# Reshaping a minibinder for an oomycete SET domain protein

The starting design was a 65-residue minibinder with three helices, set against a surface made mostly of loops on a SET domain-containing protein from Oomycota.

Target sequence: MVDGGDCRGYRCVDLDECHVYDELTKKTTLAHDSSTCGSVEADEQSTFQYKDKSGQLLLISTDEAQELMGCTFTSKLLFQRTSLLRNYAFWGFADCEVDGFHHITAQSIKSNEISPKVAIGHVASLVEVEDNPLGLFAIDDIADLTFLGEYTGVLQVHNEGVNRFDPYGVSYPSVYESGDLYVSASEYGNVIRCINHSYSPNARFVPMIQGGILHIFCFAIKNIKAGEQIFVNYGTAYWKSTGFEPIAV

Starting binder sequence: MKLDENLSEEAKELLEKLAKKVKEWKKPGIVPREEFGKAVKAILEQFEKEGKEDEAKDYVQAILS

Co-folded model of the target and the binder:
């Protein structure tokens, strides 16, 4: 059998040679168990834009945003454990084109920032007024291909054969030897976790490599007018992370 | 939707609540992530309390289809 010879940079990458770490902190962080996450240091906090139920635009503190969203804020991707950084490997990007986004230089993306043109807001519920779930809204006109923010959270390995329900999971298109990866914004995340699903989306999650790390960046995919809610199409990978088949539409 | 007569009133109410929400979501093709997550978690927790956690997935899946 002839040696393939062409597997370099693809699915046959030596994991020991593809170790990646967080360039900003120069170390890894662990957030696997909320009771053991005390070593995660909060980034320098910024204010968050929030449109309250009366429609008034407010700037709220990090503490207020965390209480509102029900998660701990993080401006950057967290790794469930250090072995993910040391054995991290790229897969699915060697020959893939990210639909219409390969011309955007990932190095120019300010990945720790959220667009100033978005705000957390409440989605009106027709059935239950007090059960007004959150969404992310444009508060100014947003041009096509504008960067909105990174989907931050905890990078985790999806356990094979276990139907874990995680409504804040996003598929992470990389390969880890023990299974598929996903980013969970259930316990740690940013306002991007508030983006709801639509089969008629105006934004998209786009995996891009920056600083040797694969990020899930969110971009507008059309012009979005002020006042509109921001939607992505979550896709089949999201539904698999919930353990259910997609809602029929 | 057919509900098992052995389900508690609490479990039946949660399943019916999810069914109403899914019906409303299907009209515009929009799923509020928080509503979906909370509704399903409440069902899973209630079925676990009743020792019926293995049955919960089938009920939820039937509502989503």
């Amino acid at each position: 059998m002839v040696d393939g010879g062409d597997c370099r940079g693809y699915r046959c990458v030596d994991l020991d040679e593809c170790h990646v770490y967080d360039e900003l902190t120069k170390k890894t962080t662990l957030a696997h168990d909320s009771s053991t996450c005390g070593s995660v240091e909060a980034d320098e906090q910024s204010t968050f834009q929030y449109k309250d139920k009366s429609g008034q635009l407010l700037l709220i503190s990090t503490d207020e945003a965390q209480e509102l969203m029900g998660c701990t804020f993080t401006s950057k991707l967290l790794f469930q454990r250090t072995s993910l950084l040391r054995n991290y490997a790229f897969w699915g990007f060697a020959d893939c084109e990210v639909d219409g986004f390969h011309h955007i230089t990932a190095q120019s993306i300010k990945s720790n920032e959220i667009s100033p043109k978005v705000a957390i807001g409440h989605v009106a519920s027709l059935v239950e007024v007090e059960d007004n779930p959150l969404g992310l809204f444009a508060i100014d006109d947003i041009a096509d291909l504008t960067f909105l923010g990174e989907y931050t959270g905890v990078l985790q390995v999806h356990n094979e054969g276990v139907n874990r329900f995680d409504p804040y999971g996003v598929s992470y298109p990389s390969v880890y030897e023990s299974g598929d990866l996903y980013v969970s914004a259930s316990e740690y995340g940013n306002v991007i976790r508030c983006i709801n699903h639509s089969y008629s989306p105006n934004a998209r999650f786009v995996p891009m490599i920056q600083g040797g790390i694969l990020h899930i960046f969110c971009f507008a995919i059309k012009n979005i007018k002020a006042g509109e809610q921001i939607f992505v199409n979550y896709g089949t990978a999201y539904w698999k992370s919930t353990g259910f088949e997609p809602i029929a539409v | 939707m057919k509900l098992d007569e052995n389900l508690s009133e609490e479990a039946k109410e949660l399943l019916e609540k999810l069914a109403k929400k899914v019906k409303e979501w299907k009209k515009p093709g929009i799923v509020p992530r928080e509503e979906f997550g909370k509704a399903v978690k409440a069902i899973l927790e209630q079925f676990e309390k009743e020792g019926k956690e293995d049955e919960a997935k089938d009920y939820v899946q039937a509502i989503l289809s």

The binder's first helix formed salt bridges with the target's Glu128 and Asp131, and the following loop paired backbone to backbone with target His197 and Tyr199. Helix 2 placed Arg33 among several target tyrosines and laid other side chains against target Phe165, while helix 3 covered target Phe244. Throughout, residues numbered above 100 belong to the target.

All structures and binding effects here are a prediction model's presumably reasonable guesses, and none was measured. Each variant was built on and compared with the baseline, the best design up to that point.

## K17I and I30H

Lys17, in helix 1, formed the salt bridge with target Glu128, and Ile30, in the loop, rested on Phe231. The variant with both substitutions seemingly had lower predicted affinity than the baseline.

His30 kept the Phe231 contact and hydrogen-bonded to Ser198, but Ile17 found no lasting partner. Losing the salt bridge may have outweighed the new bond, although the two effects could not be separated. Neither substitution was kept.

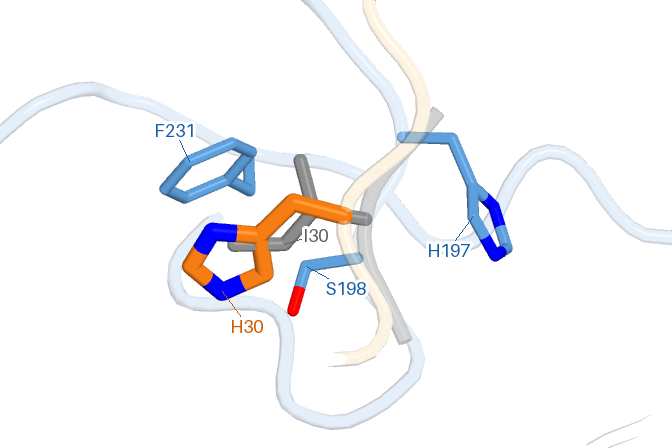
I30H beside target His197, Ser198 and Phe231, with the old side chain in gray, the new one in orange and target residues in blue. Only one of the repeated predictions is pictured each time, with dashes for its possible hydrogen bonds; only those that persist from model to model count as bonds in the text.

## R33W

Arg33, in helix 2, hydrogen-bonded to target Tyr151, Tyr234 and the backbone of Pro167, while its own backbone bonded to Asn196. With tryptophan there, predicted affinity fell far below the baseline.

The variant could not be placed reliably on the target and was dropped. A rigid indole probably could not reproduce the reach and hydrogen bonding of arginine's charged tip.

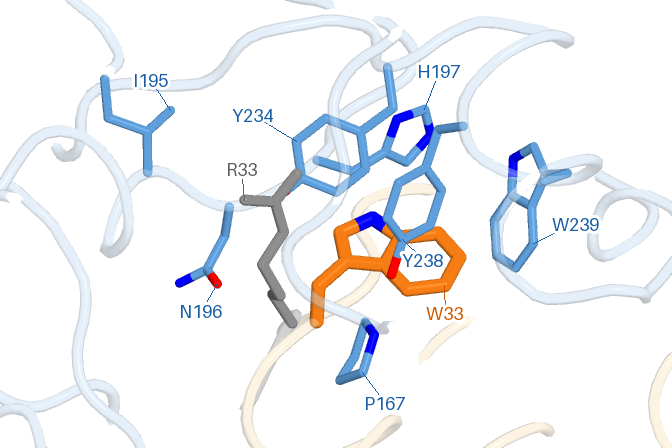
R33W laid onto the earlier design's pose, near target Pro167, Tyr234 and Trp239.

## E24K and K57Y

Glu24, in helix 1, only grazed target Leu126 and Val127. Lys57, in helix 3, lay against Phe244 and hydrogen-bonded to the Gly243 backbone. Once both substitutions were made, the modelled interaction was strengthened.

Lys24 bonded to the Leu126 backbone and Tyr57 settled against Gly243 and Phe244, although the salt bridge from Lys17 to Glu128 disappeared. A positive charge may suit that acidic target loop, and a ring may suit Phe244, but neither substitution could be credited alone. The pair entered the baseline.

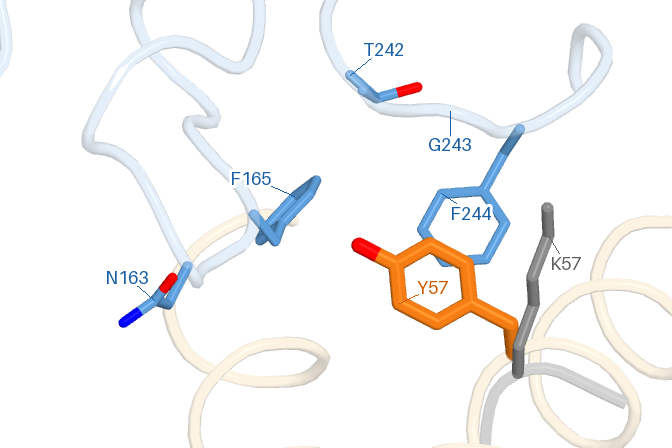
K57Y beside target Phe165, Gly243 and Phe244.

## V31N and R33N

Val31, in the loop, paired with the backbone of target His197 and touched Ile247, while Arg33 sat among the tyrosines. Compared with the baseline, the binder carrying both asparagines showed a large loss of predicted affinity.

No dependable binding arrangement emerged, and the pair was discarded. Asparagine is polar but probably too short to reach arginine's partners. Losing valine's nonpolar contacts may have added to the cost.

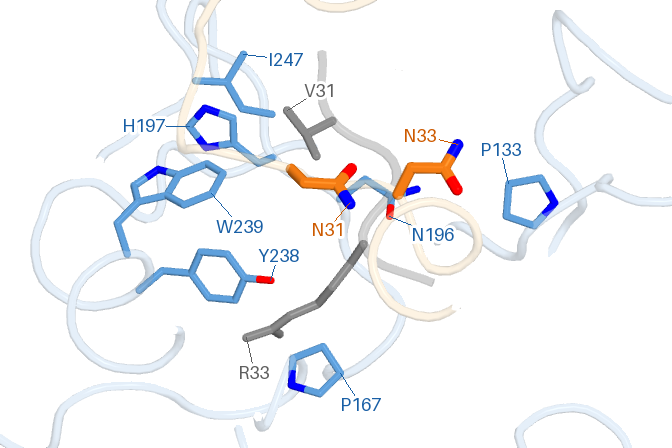
V31N and R33N laid onto the earlier design's pose, near target Pro167, His197 and Ile247.

## R33I

Besides making hydrogen bonds, Arg33 nestled against target Tyr151, Tyr168, Tyr234 and Tyr238. The isoleucine variant's computed affinity appeared far lower than the baseline's.

Its position on the target was uncertain, and arginine stayed. A short, branched hydrocarbon has no way to hydrogen-bond with tyrosine hydroxyls, which likely mattered here.

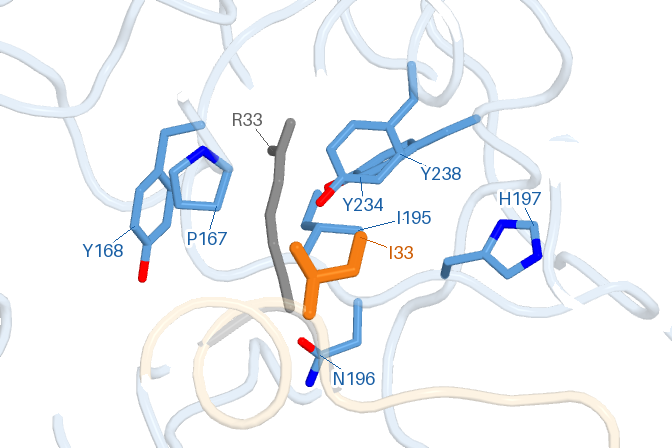
R33I laid onto the earlier design's pose, near target Tyr168, Tyr234 and Tyr238.

## R33W alongside Lys24 and Tyr57

Tryptophan again replaced the arginine bonded to target Tyr151 and Tyr234, now in a binder carrying E24K and K57Y. Predicted affinity dropped steeply relative to the baseline.

The model gave no trustworthy placement, suggesting that the changes in helices 1 and 3 could not compensate for arginine. The variant was set aside.

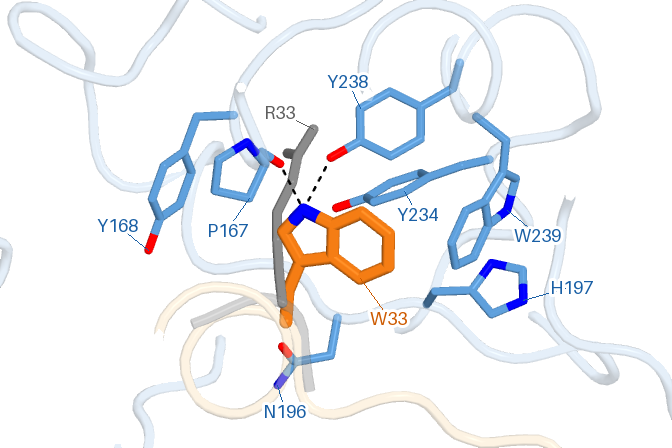
R33W with target Tyr168, Tyr234, Tyr238 and Trp239.

## R33F

This substitution put a phenyl ring where Arg33 met the target's tyrosines and the Pro167 backbone. Once it was made, the predicted interaction was severely undermined.

The binding geometry was unresolved, and the baseline stood. An aromatic neighborhood might seem to invite another ring, but this one probably depends on a side chain that can engage its hydroxyl and carbonyl oxygens.

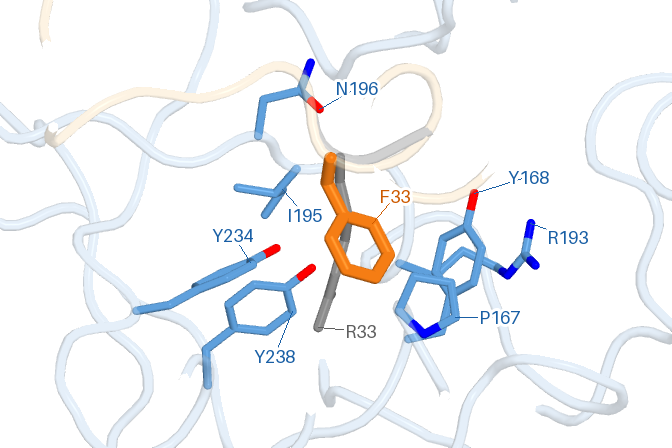
R33F laid onto the earlier design's pose, near target Pro167, Tyr168 and Tyr234.

## P32L

Pro32, in the loop just before helix 2, leaned on target Pro133. Compared with the baseline, the binder carrying leucine showed a gain in predicted affinity.

Leu32 reached Val123 and Asn196, and neighboring Val31 picked up Trp239, while Phe36 lost contact with Tyr238. The longer nonpolar side chain plausibly filled space that proline's compact ring left open. P32L was carried forward.

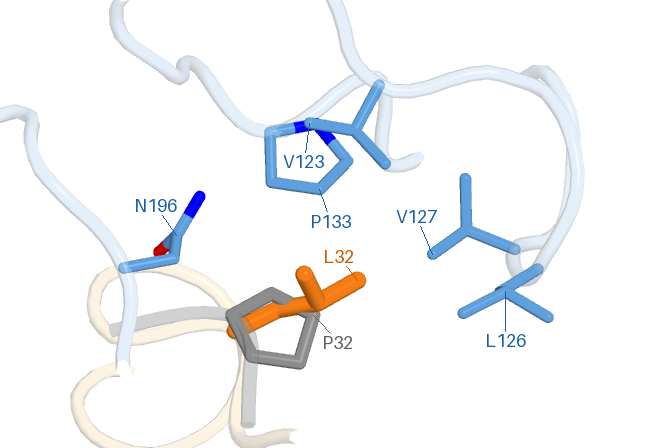
P32L among target Val123, Leu126, Pro133 and Asn196.

## Y57F and L64H

In helix 3, Tyr57 touched target Arg164, Gly243 and Phe244. Leu64 lay against Phe244 and Ile247 and shared a backbone hydrogen bond with Ala248. The double variant's modelled affinity seemed lower than the baseline's.

Phe57 shifted from Phe244 toward Phe165 and Thr242, and Val40 also lost Phe244. His64 kept its nonpolar neighbors but lost the Ala248 bond. Poorer coverage of Phe244 or a polar ring on a greasy patch could explain the result. Both substitutions were dropped.

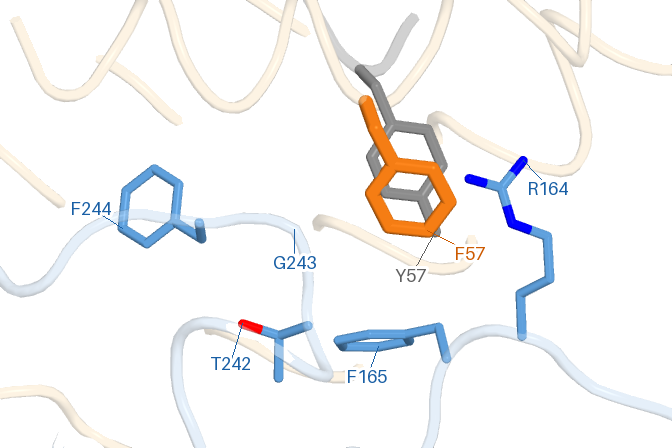
Y57F beside target Arg164, Phe165 and Phe244.

## R33W alongside Leu32

With leucine next door, Arg33 bonded to the backbone of target Arg193 as well as to its earlier partners. For the tryptophan variant, expected affinity fell sharply from the baseline.

Once more there was no reliable placement, so Arg33 remained. The altered loop apparently made the site no more welcoming to an indole.

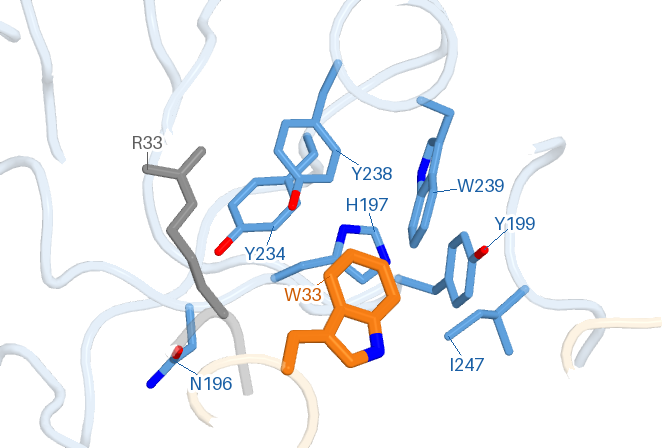
R33W laid onto the earlier design's pose, near target Asn196, His197 and Tyr234.

## G37W

Gly37, in helix 2, made only glancing contact with target Phe165 and Pro167. Once tryptophan was introduced, the computed interaction was greatly weakened.

Trp37 pressed against both residues, but Phe36 lost Phe165, and Lys41 lost Phe165 and Pro167. The bulky ring seems to have displaced its neighbors, whereas glycine let the helix lie close. Glycine was retained.

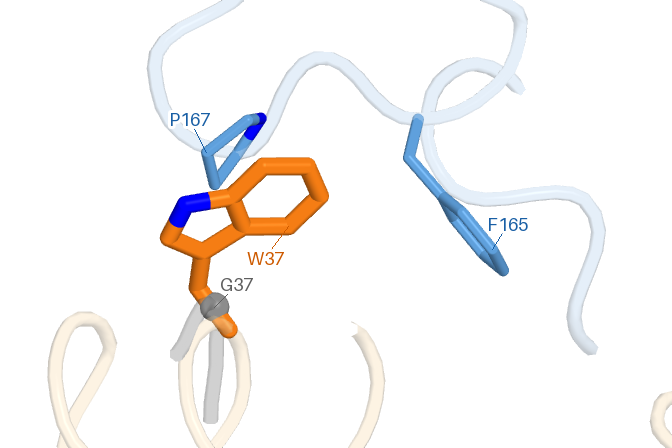
G37W beside target Phe165 and Pro167.

## R33I alongside Leu32

Isoleucine replaced the arginine that linked target Tyr151 and Tyr234 with the Pro167 and Arg193 backbones. Against the baseline, this binder showed a heavy loss of predicted affinity.

The model could not settle on how it sat, and the variant was discarded. As before, nonpolar bulk was probably no replacement for those hydrogen bonds.

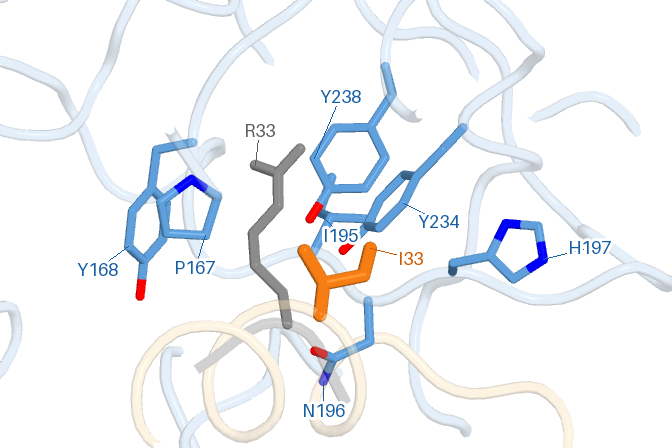
R33I laid onto the earlier design's pose, near target Pro167, Asn196 and Tyr234.

## V60L and Q61H

Val60 and Gln61, in helix 3, both touched target Phe244, and Gln61 also lay against Glu245 and bonded to its backbone. The variant's predicted affinity was apparently lower than the baseline's.

Leu60 still met Phe244, but His61 lost that contact and the hydrogen bond. Despite new contacts around target Leu126, the Lys21 salt bridge to Asp131 and the Leu64 bond to Ala248 also vanished. Helix 3 may have been less well anchored, through either substitution or both. Neither was kept.

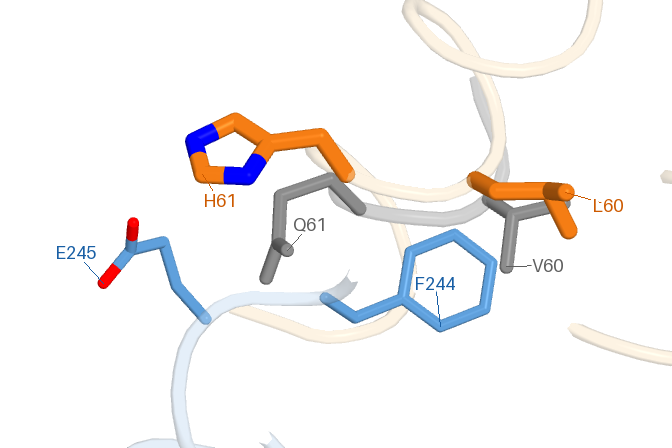
V60L and Q61H beside target Phe244 and Glu245.

## V40I and Y57Q

Val40, in helix 2, touched target Phe165 and Phe244, while Tyr57 lay along Arg164, Gly243 and Phe244. For this variant, computed affinity fell relative to the baseline.

Ile40 kept valine's partners, and Gln57 touched Phe244 and bonded to the Gly243 backbone. Elsewhere, Gln61 lost Phe244 and Lys21 lost its salt bridge. Extra bulk at position 40 or the missing ring at 57 may have shifted the fit. The baseline was unchanged.

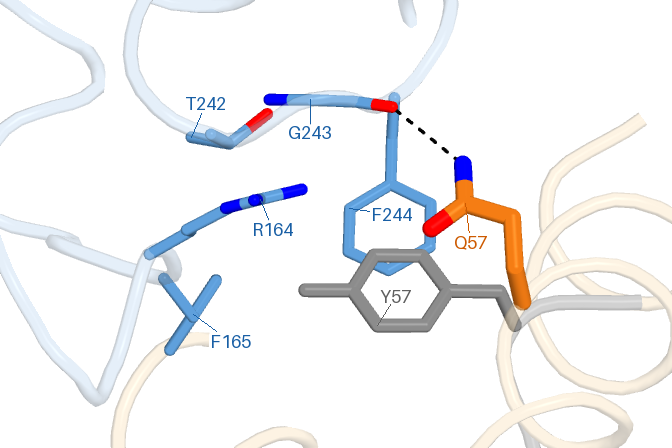
Y57Q beside target Arg164, Gly243 and Phe244.

## Y57H

Here only Tyr57 changed, where it met target Arg164, Gly243 and Phe244. With histidine in place, the predicted interaction was preserved at about the baseline level.

His57 touched Phe244 and bonded to the Gly243 backbone, suggesting that the Arg164 contact was dispensable. Glutamine had made the same contacts, so those alone did not explain the previous variant's decline. Tyrosine stayed.

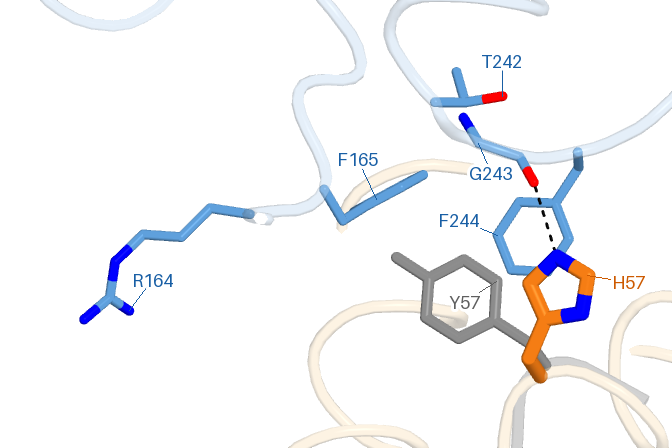
Y57H beside target Arg164, Gly243 and Phe244.

## E35S

Glu35, in helix 2, touched target Val127 and Pro133, with its negative charge close to that of Asp131. Compared with the baseline, the binder carrying serine gained predicted affinity.

Ser35 kept the Pro133 contact and hydrogen-bonded to Asp131, probably turning a repulsion into an attraction. Lys24, Trp25 and Pro28 gained contacts around Leu126 and Val127, while Trp25 and Val31 let go of Ile247. E35S was kept.

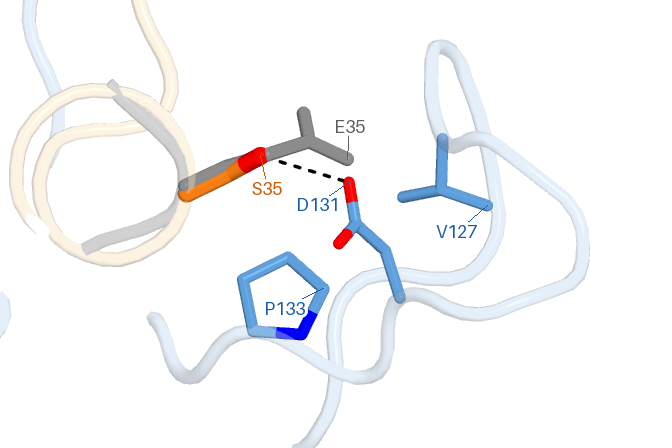
E35S beside target Val127, Asp131 and Pro133.

## The final design: E24K, P32L, E35S and K57Y

The best design combined these four substitutions. It was predicted to bind far better than the starting design, with a confidently modelled interface.

Final binder sequence: MKLDENLSEEAKELLEKLAKKVKKWKKPGIVLRESFGKAVKAILEQFEKEGKEDEAYDYVQAILS

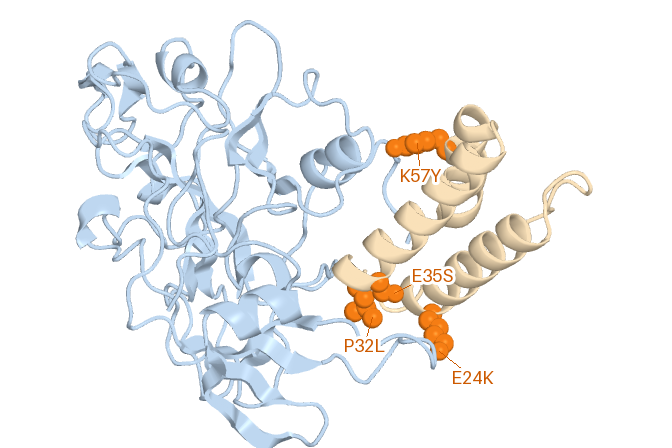
The final complex, with the target in pale blue, the binder in pale orange and side chains that differ from the start as orange spheres.

## What this target wants from a binder

Above all, the predictions favored arginine at binder position 33, bonded to target Tyr151, Tyr234 and nearby backbone. Every variant without it fared far worse. Beside it, they favored the nonpolar reach of leucine at 32 and a small, neutral hydrogen-bond donor at 35, facing target Asp131. Backbone pairing from binder Gly29 and Val31 persisted in the final design.

Target Phe165 and Phe244 were covered by binder Phe36, Val40, Leu44, Val60 and Leu64, with Gln61 bonding to the adjacent backbone. Lysine at 24 and tyrosine at 57 were favored as a pair, and histidine served about equally well at 57.

The predictions argued against replacing Arg33, putting a bulky residue at 37 or leaving a negative charge beside target Asp131. More tentatively, because these substitutions came in pairs, they also discouraged enlarging Val40 or Val60 and placing histidine at 61 or 64.